Scientist: The target is the bacterial tRNA threonylcarbamoyladenosine biosynthesis protein TsaE: MEIKIQSLEQIHEAAREFISAMGDNTVFALYGKMGAGKTTFVKALCEELGVSDVITSPTFAIVNEYRSDEGGELIYHFDFYRIKKLSEVYDMGYEDYFYSGALCFIEWPELVEELLPGDAVKVTIEELEDGTRKIVIND

The starting antibody Fv, numbered sequentially along each chain, is: VH: QVQLKESGPGLVAPSQSLSITCTVSGLSISDYGFNWVRQPPGKGLEWLGMIYFGGNIRYNSTLKSRLSISKDNSKSQIFLKMNSLQTIDDARYYCVRQDTTRRILDYWGQGTLVTVSA VL: QAVVTQESALTTSPGETVTLTCRSSTGAVTKKNAANWVQEKPDHLFTGLIGATNIRIPGVPARFSGSLIGDKAALTITGAQTEDEAIYFCALLSGRRTVFGGGTKLTVL

The two are predicted to dock like this:
Amino acid sequence: MEIKIQSLEQIHEAAREFISAMGDNTVFALYGKMGAGKTTFVKALCEELGVSDVITSPTFAIVNEYRSDEGGELIYHFDFYRIKKLSEVYDMGYEDYFYSGALCFIEWPELVEELLPGDAVKVTIEELEDGTRKIVIND
Amino acid sequence: QVQLKESGPGLVAPSQSLSITCTVSGLSISDYGFNWVRQPPGKGLEWLGMIYFGGNIRYNSTLKSRLSISKDNSKSQIFLKMNSLQTIDDARYYCVRQDTTRRILDYWGQGTLVTVSA
Amino acid sequence: QAVVTQESALTTSPGETVTLTCRSSTGAVTKKNAANWVQEKPDHLFTGLIGATNIRIPGVPARFSGSLIGDKAALTITGAQTEDEAIYFCALLSGRRTVFGGGTKLTVL
């Protein structure tokens, strides 16, 4: 499945389309180059899921926890960009997040590829030459 | 060994609420998920929802508006509340332990029969 | 949305090998669905047999095995016993929900 974002004004419509396509999946691995718009898209996803808290990049914290105002849905947003060793991921207790039943949006999943759940959904975010973002859900 | 025991009211009047408690013995519940499943008379199994080890909850979407699941780790108890019961809710109600990492439903309670009578 | 379908009834004899299947209306059953198998005996006694497609739950006799066959999950009983006469349910698990099949009544004559 493919979603295109031609301008920032379309990001929330794209987030709603992504949410309707998530089905019964909870763990989403977001692949893309730095600056492709991964964090911006996760922010839009959280907002459409009903998060009213300030949503910031977890690059330094590794993981941020959010809760939807409606229904109390638990959301974890990861950024593994700064990890140097897999032992850091083990030390944080990653299994308590990935297998918690919460929605997990994982940036830089290639650094923890072997630790991803087998049913993690691969999502590619790419910036095209005209600045359009293309999101591909590889289920 | 690990035992799960459901206790509930037996008989419920129409439009009233159901509360069932699953008491777990033999180990701590804090590392496991727990499912609620029901079996109407002469019918198969229907999943109602589950609570994960960390407290996150998932519900059967068709019943979500009437269901509430919670737990108390210190008492080793899992709770089901269902509102607005009708005769279609007649069933034996079970709690089922889950290893959430591997997705294994390993221990089933004996179930408690709930009858909605007019 | 998904409908999980099982054979309504199967008959076997002691010592025979029998295979029960479990299919999904939404597509092929894979390890991602983490198929579980549970046995119901009188009087409403449920015992977990298999989880995560092929993992035998501790204490379950070795004659019970789980697998994927084509696009379905399968429970195989190798050398059926008379006490295996029961109703067998499969369950397909996802990140958000669990869906049970309608159950297979196994008769052992």

All structures here are modeled, and every outcome is a prediction rather than a measurement.

What does heavy-chain Asn56Val do?

Colleague: It outperforms the start by a wide margin in silico and becomes the running best. In CDR-H2, asparagine hydrogen-bonds to the backbone of target Gly101, whereas valine nestles against Ser100, Gly101 and Ala102. This loop of small residues apparently rewards compact nonpolar packing more than that bond.

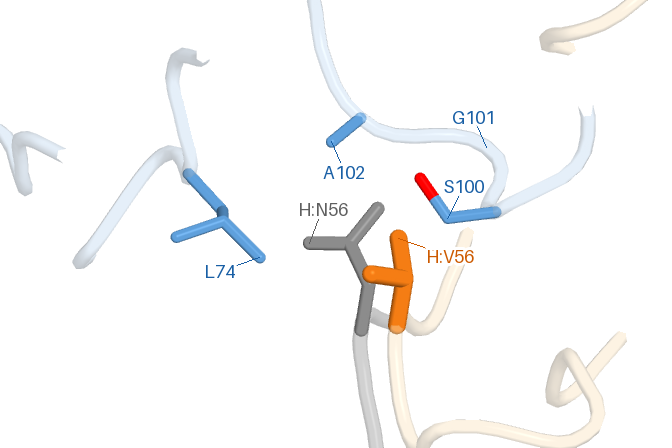
Heavy-chain Asn56Val, with the old side chain gray, the new one orange, and target Leu74, Ser100, Gly101 and Ala102 blue. These views use one predicted model apiece and draw its polar contacts as dashes; some don't hold up in repeat predictions, and the text doesn't count them.

Scientist: What about heavy-chain Thr101Val with light-chain Gly95Tyr?

Colleague: The pair is predicted to be very harmful and is dropped. Valine keeps threonine's contact with target Tyr99. In CDR-L3, glycine only grazes target Asp24 and Thr26, while tyrosine meets Thr26 and Asp119 and hydrogen-bonds to the latter. These added contacts don't explain the loss.

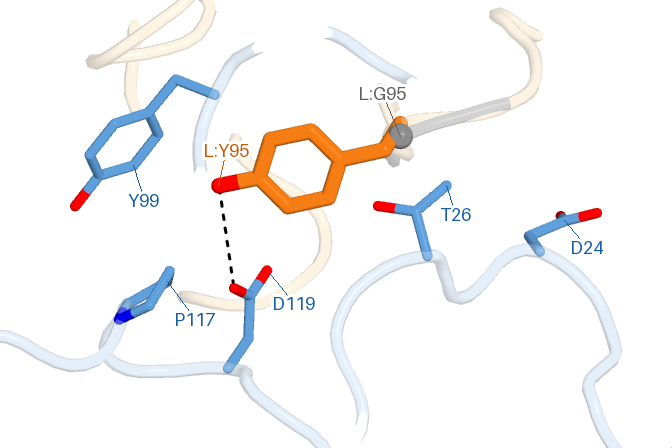
Light-chain Gly95Tyr with target Asp24, Thr26 and Asp119.

Scientist: And heavy-chain Arg58Lys/Arg103Lys?

Colleague: This step is predicted to be helpful, and both lysines stay. Lys58 gives up the salt bridge to target Glu73 but keeps the hydrogen bond to Gly101's backbone and now rests against that residue. Lys103 preserves the bridge to target Asp119. Elsewhere, light-chain Lys32 gains a bridge to target Asp139, and light-chain Ser94 and Gly95 engage target Asp24. The benefit may come from this wider resettling.

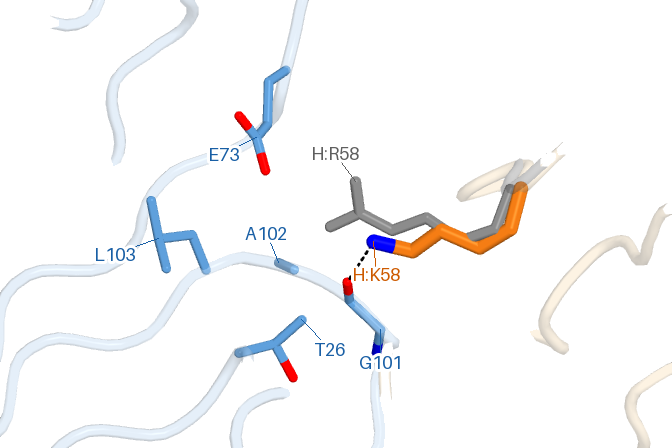
Heavy-chain Arg58Lys with target Glu73 and Gly101.

Scientist: How does heavy-chain Arg102Gln fare?

Colleague: It is predicted to be harmless, about level with the running best, and isn't adopted. Neither side chain at this CDR-H3 position touches the target consistently, which probably makes the charge dispensable.

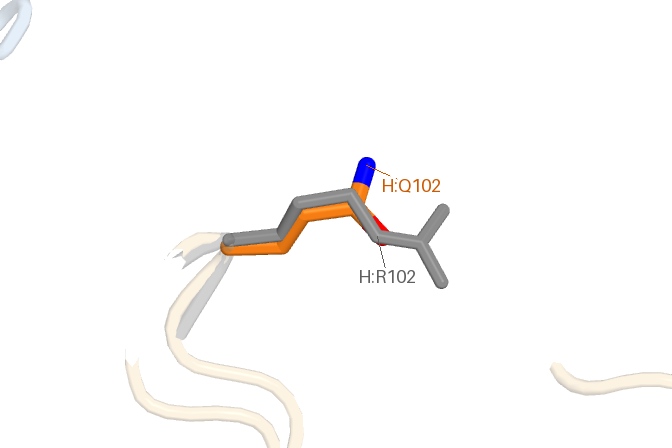
Heavy-chain Arg102Gln, with no target residue near enough to draw.

Scientist: What happens with heavy-chain Tyr52His/Thr101Tyr and light-chain Arg96Phe?

Colleague: They underperform badly in silico and are discarded. Beforehand, Tyr52 lies against target Ser100 and Gly101, Thr101 touches target Tyr99, and Arg96 contacts target Asp24 and Thr26 while pairing with Glu73. The variant can't be placed reliably. Phenylalanine cannot form that salt bridge, but any of the three replacements could be responsible.

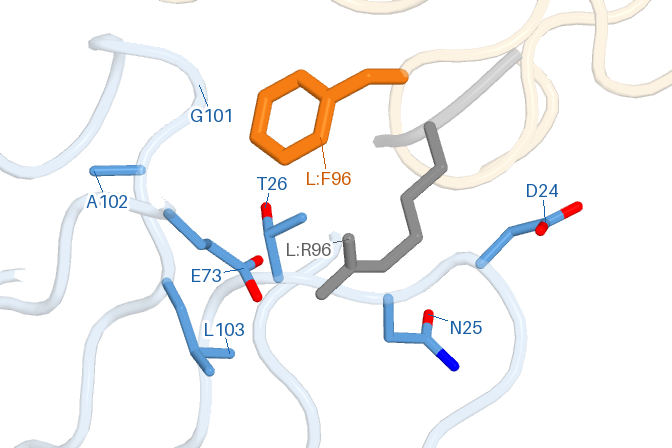
Light-chain Arg96Phe, overlaid on the earlier pose, with target Asp24, Thr26 and Glu73.

Scientist: And light-chain Gly95Lys/Arg96Lys?

Colleague: That is predicted to be strongly harmful, so neither is kept. Both original residues make backbone-to-backbone hydrogen bonds with target Asp24, and the variant's binding geometry is uncertain. Positive charge alone seems insufficient beside this acidic residue; the loop may need glycine's flexibility or arginine's broad charged tip.

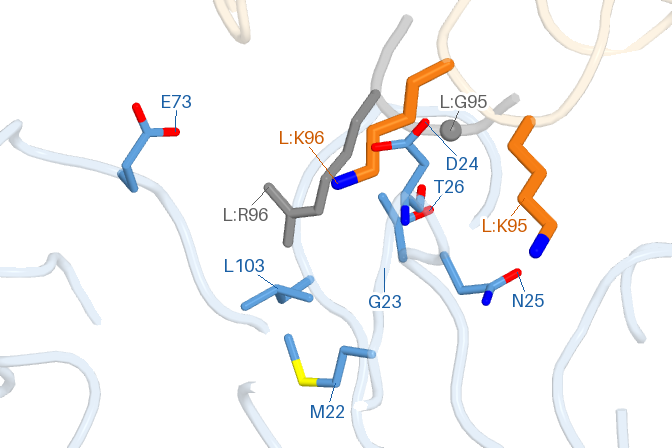
Light-chain Gly95Lys/Arg96Lys with target Asp24, Asn25, Thr26 and Glu73.

Scientist: What of heavy-chain Lys103Arg with light-chain Lys32Tyr?

Colleague: It underperforms severely in silico, yields no dependable pose, and is set aside. Arginine, like lysine, pairs with target Asp119 in earlier designs. Suspicion therefore falls on the CDR-L1 tyrosine, which cannot reproduce Lys32's salt bridge to target Asp139, though it isn't tested alone.

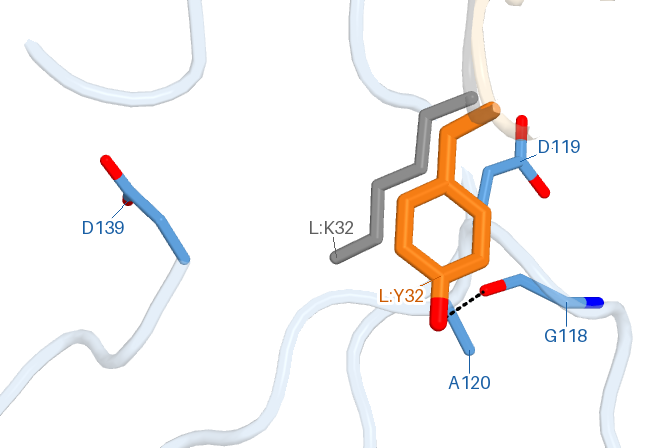
Light-chain Lys32Tyr with target Asp119 and Asp139.

Scientist: How about heavy-chain Phe53Ile?

Colleague: This single replacement is predicted to be very harmful, so phenylalanine stays. Its ring lies against target Asp96, Tyr99 and Ser100, at the end of a helix, while isoleucine makes no lasting contact. The patch seems to need the ring's reach and flat face as well as its hydrophobicity.

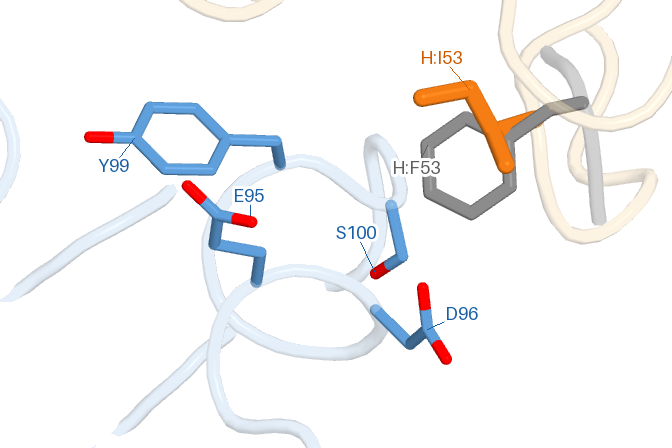
Heavy-chain Phe53Ile with target Asp96, Tyr99 and Ser100.

Scientist: And heavy-chain Lys58Gly/Thr101Met with light-chain Gly95Tyr?

Colleague: In silico they underperform heavily, and none carries forward. No trustworthy pose emerges to show what becomes of the old contacts with target Gly101, Tyr99 and Asp24, respectively. Both steps containing Gly95Tyr so far fare poorly, but both also alter heavy-chain Thr101, so the cause remains open.

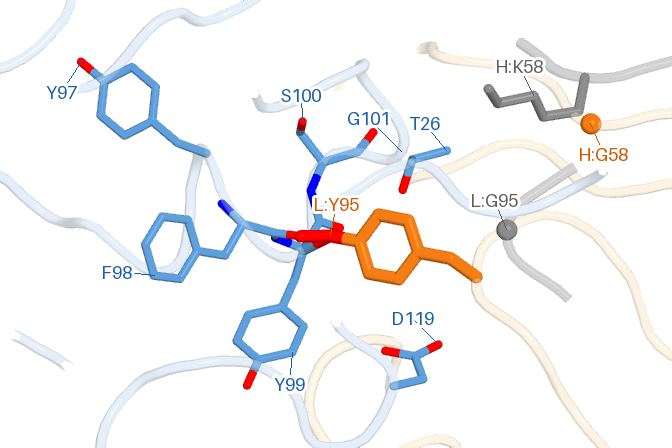
Light-chain Gly95Tyr and heavy-chain Lys58Gly with target Thr26, Tyr99, Gly101 and Asp119.

Scientist: What does light-chain Ser94Val do?

Colleague: It is predicted to be highly harmful, and serine remains. Serine sits against target Asp24; with valine, the antibody has no convincing placement. A branched, nonpolar group may crowd the loop or suit the nearby carboxylate poorly.

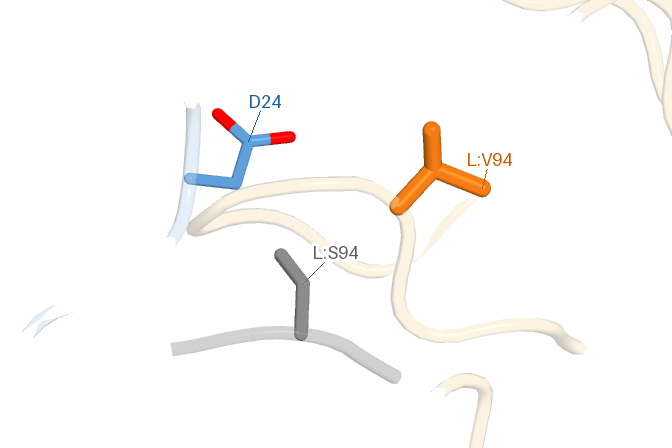
Light-chain Ser94Val, overlaid on the earlier pose, with target Asp24.

Scientist: What about heavy-chain Arg102Gln with light-chain Lys32Arg/Leu93Thr?

Colleague: The combination outperforms the running best in silico, and all three carry forward. Arg32 loses lysine's salt bridge to target Asp139 but spreads across Asp119, Val121 and Asp139 and hydrogen-bonds to Asn138's backbone. Heavy-chain Thr100 also gains a bond to target Tyr99's backbone, and light-chain Lys31 meets target Gly118, although light-chain Ser94 leaves target Asp24. The other two replaced positions make no persistent contact before or after. Arginine's reach is a plausible contributor, but an indirect effect of Thr93 is possible too.

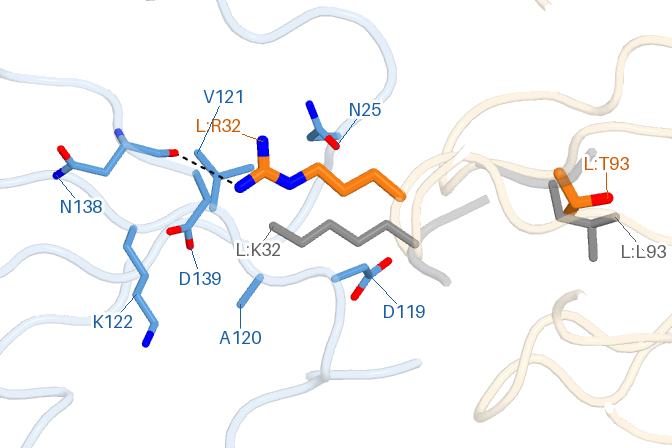
Light-chain Lys32Arg/Leu93Thr with target Asp119, Val121, Asn138 and Asp139.

Scientist: And heavy-chain Tyr52Phe?

Colleague: It is predicted to be harmless but no real gain, so tyrosine stays. Either ring covers target Ser100 and Gly101, suggesting that the hydroxyl contributes little.

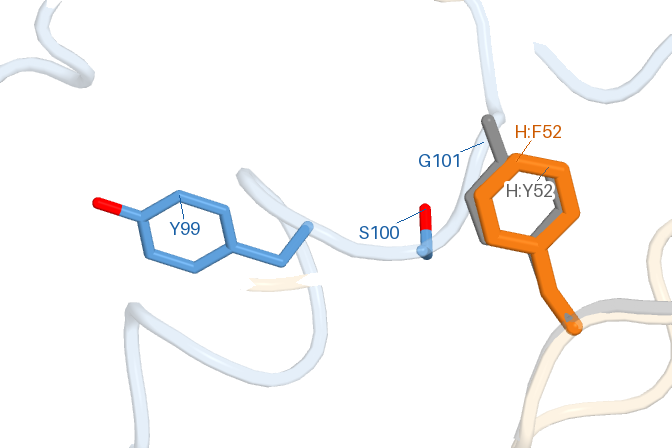
Heavy-chain Tyr52Phe with target Tyr99, Ser100 and Gly101.

Scientist: How do heavy-chain Thr101Ile and light-chain Arg96Tyr fare?

Colleague: They underperform sharply in silico and are left behind. Threonine touches target Tyr99, and arginine engages target Asp24, Asn25, Thr26 and Glu73; the variant's contacts can't be assigned with confidence. Losing the charge that pairs with Glu73 could matter, as could isoleucine's extra bulk.

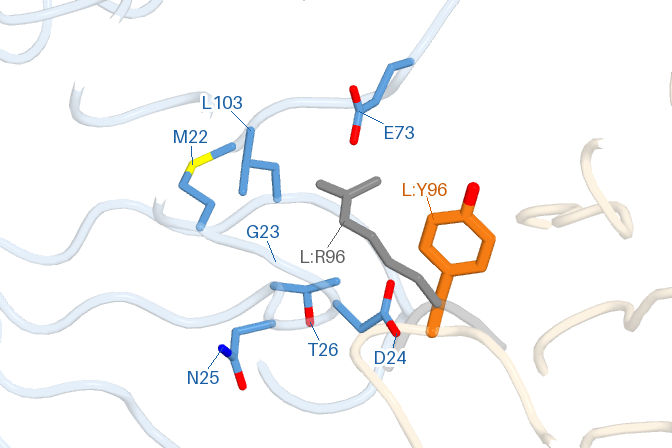
Light-chain Arg96Tyr, overlaid on the earlier pose, with target Asp24, Asn25, Thr26 and Glu73.

Scientist: What comes of heavy-chain Phe53Leu/Val56Ser with light-chain Arg32Gln?

Colleague: Together they are predicted to be very harmful, and the running best stands. Leucine retains only target Tyr99 from phenylalanine's patch, and serine merely brushes the loop that valine presses against. Glutamine trades arginine's contacts for target Asn25 and a hydrogen bond to Asp119's backbone. Thinner packing at several sites probably adds up.

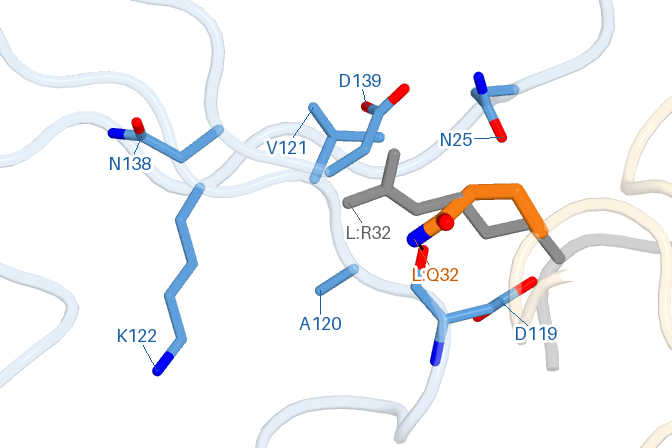
Light-chain Arg32Gln with target Asn25, Asp119, Val121 and Asp139.

Scientist: And heavy-chain Phe53Pro/Val56Asn/Thr101Ser?

Colleague: This step underperforms in silico and isn't kept. Proline loses the ring's contacts, asparagine swaps valine's packing for hydrogen bonds to the backbone of target Ser100 and Gly101, and serine still touches target Tyr99. Lost packing is again the likely cost, though the contacts don't explain why the drop is milder than with Phe53Ile alone.

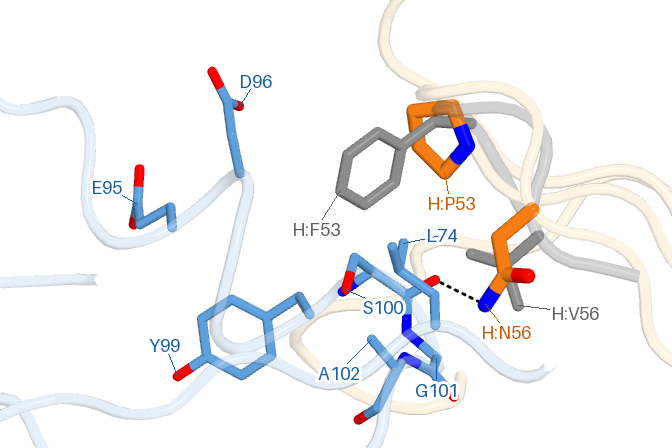
Heavy-chain Phe53Pro/Val56Asn with target Asp96, Tyr99, Ser100 and Gly101.

Scientist: What does heavy-chain Tyr52Lys do?

Colleague: It is predicted to be severely harmful, so tyrosine is retained. The ring rests on target Ser100 and Gly101, whereas lysine leaves the model without a credible complex. Since phenylalanine is tolerated, this site probably needs an aromatic face that a flexible, charged chain cannot supply.

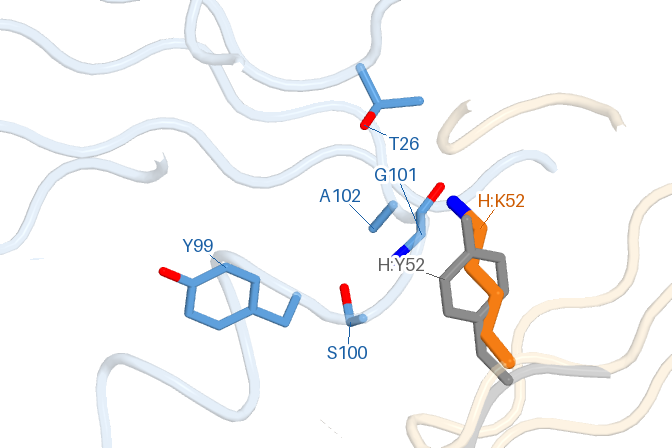
Heavy-chain Tyr52Lys, overlaid on the earlier pose, with target Ser100 and Gly101.

Scientist: Which design is best overall?

Colleague: The one carrying heavy-chain Asn56Val/Arg58Lys/Arg102Gln/Arg103Lys and light-chain Lys32Arg/Leu93Thr. It far outperforms the start in silico, with a confidently modeled interface. Its sequence is: VH: QVQLKESGPGLVAPSQSLSITCTVSGLSISDYGFNWVRQPPGKGLEWLGMIYFGGVIKYNSTLKSRLSISKDNSKSQIFLKMNSLQTIDDARYYCVRQDTTQKILDYWGQGTLVTVSA VL: QAVVTQESALTTSPGETVTLTCRSSTGAVTKRNAANWVQEKPDHLFTGLIGATNIRIPGVPARFSGSLIGDKAALTITGAQTEDEAIYFCALTSGRRTVFGGGTKLTVL

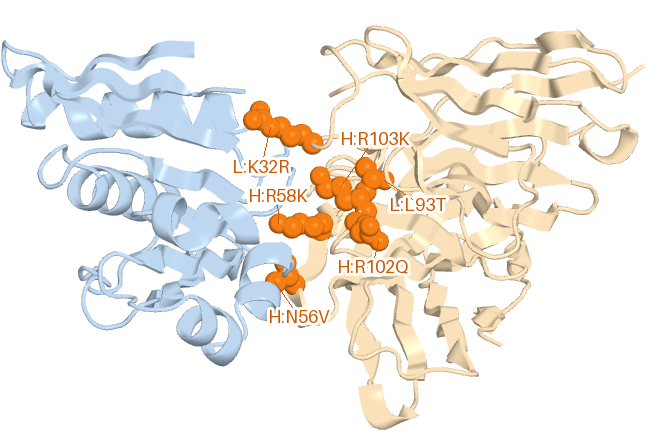
The final complex, with the target pale blue, the binder pale orange, and side chains that differ from the start as orange spheres.

Scientist: So what does this target want from a binder?

Colleague: The predictions favor close packing on the target surface from Asp96 to Gly101. On the heavy chain, that means tyrosine or phenylalanine at 52, phenylalanine at 53 and a compact nonpolar valine at 56, supported by Lys58, Thr100 and Thr101.

They also favor long, positive side chains at the acidic sites: heavy-chain Lys103 and light-chain Arg32 around target Asp119, and light-chain Arg96 and Arg97 at target Glu73 and Asp24, respectively. Beside Asp24, light-chain Ser94 and Gly95 seem best left small. The evidence for the charged residues and the glycine is less direct, resting on contacts or combined replacements.

The predictions argue against removing the CDR-H2 rings, making heavy-chain position 56 polar, enlarging light-chain positions 94 and 95, or replacing light-chain Arg96.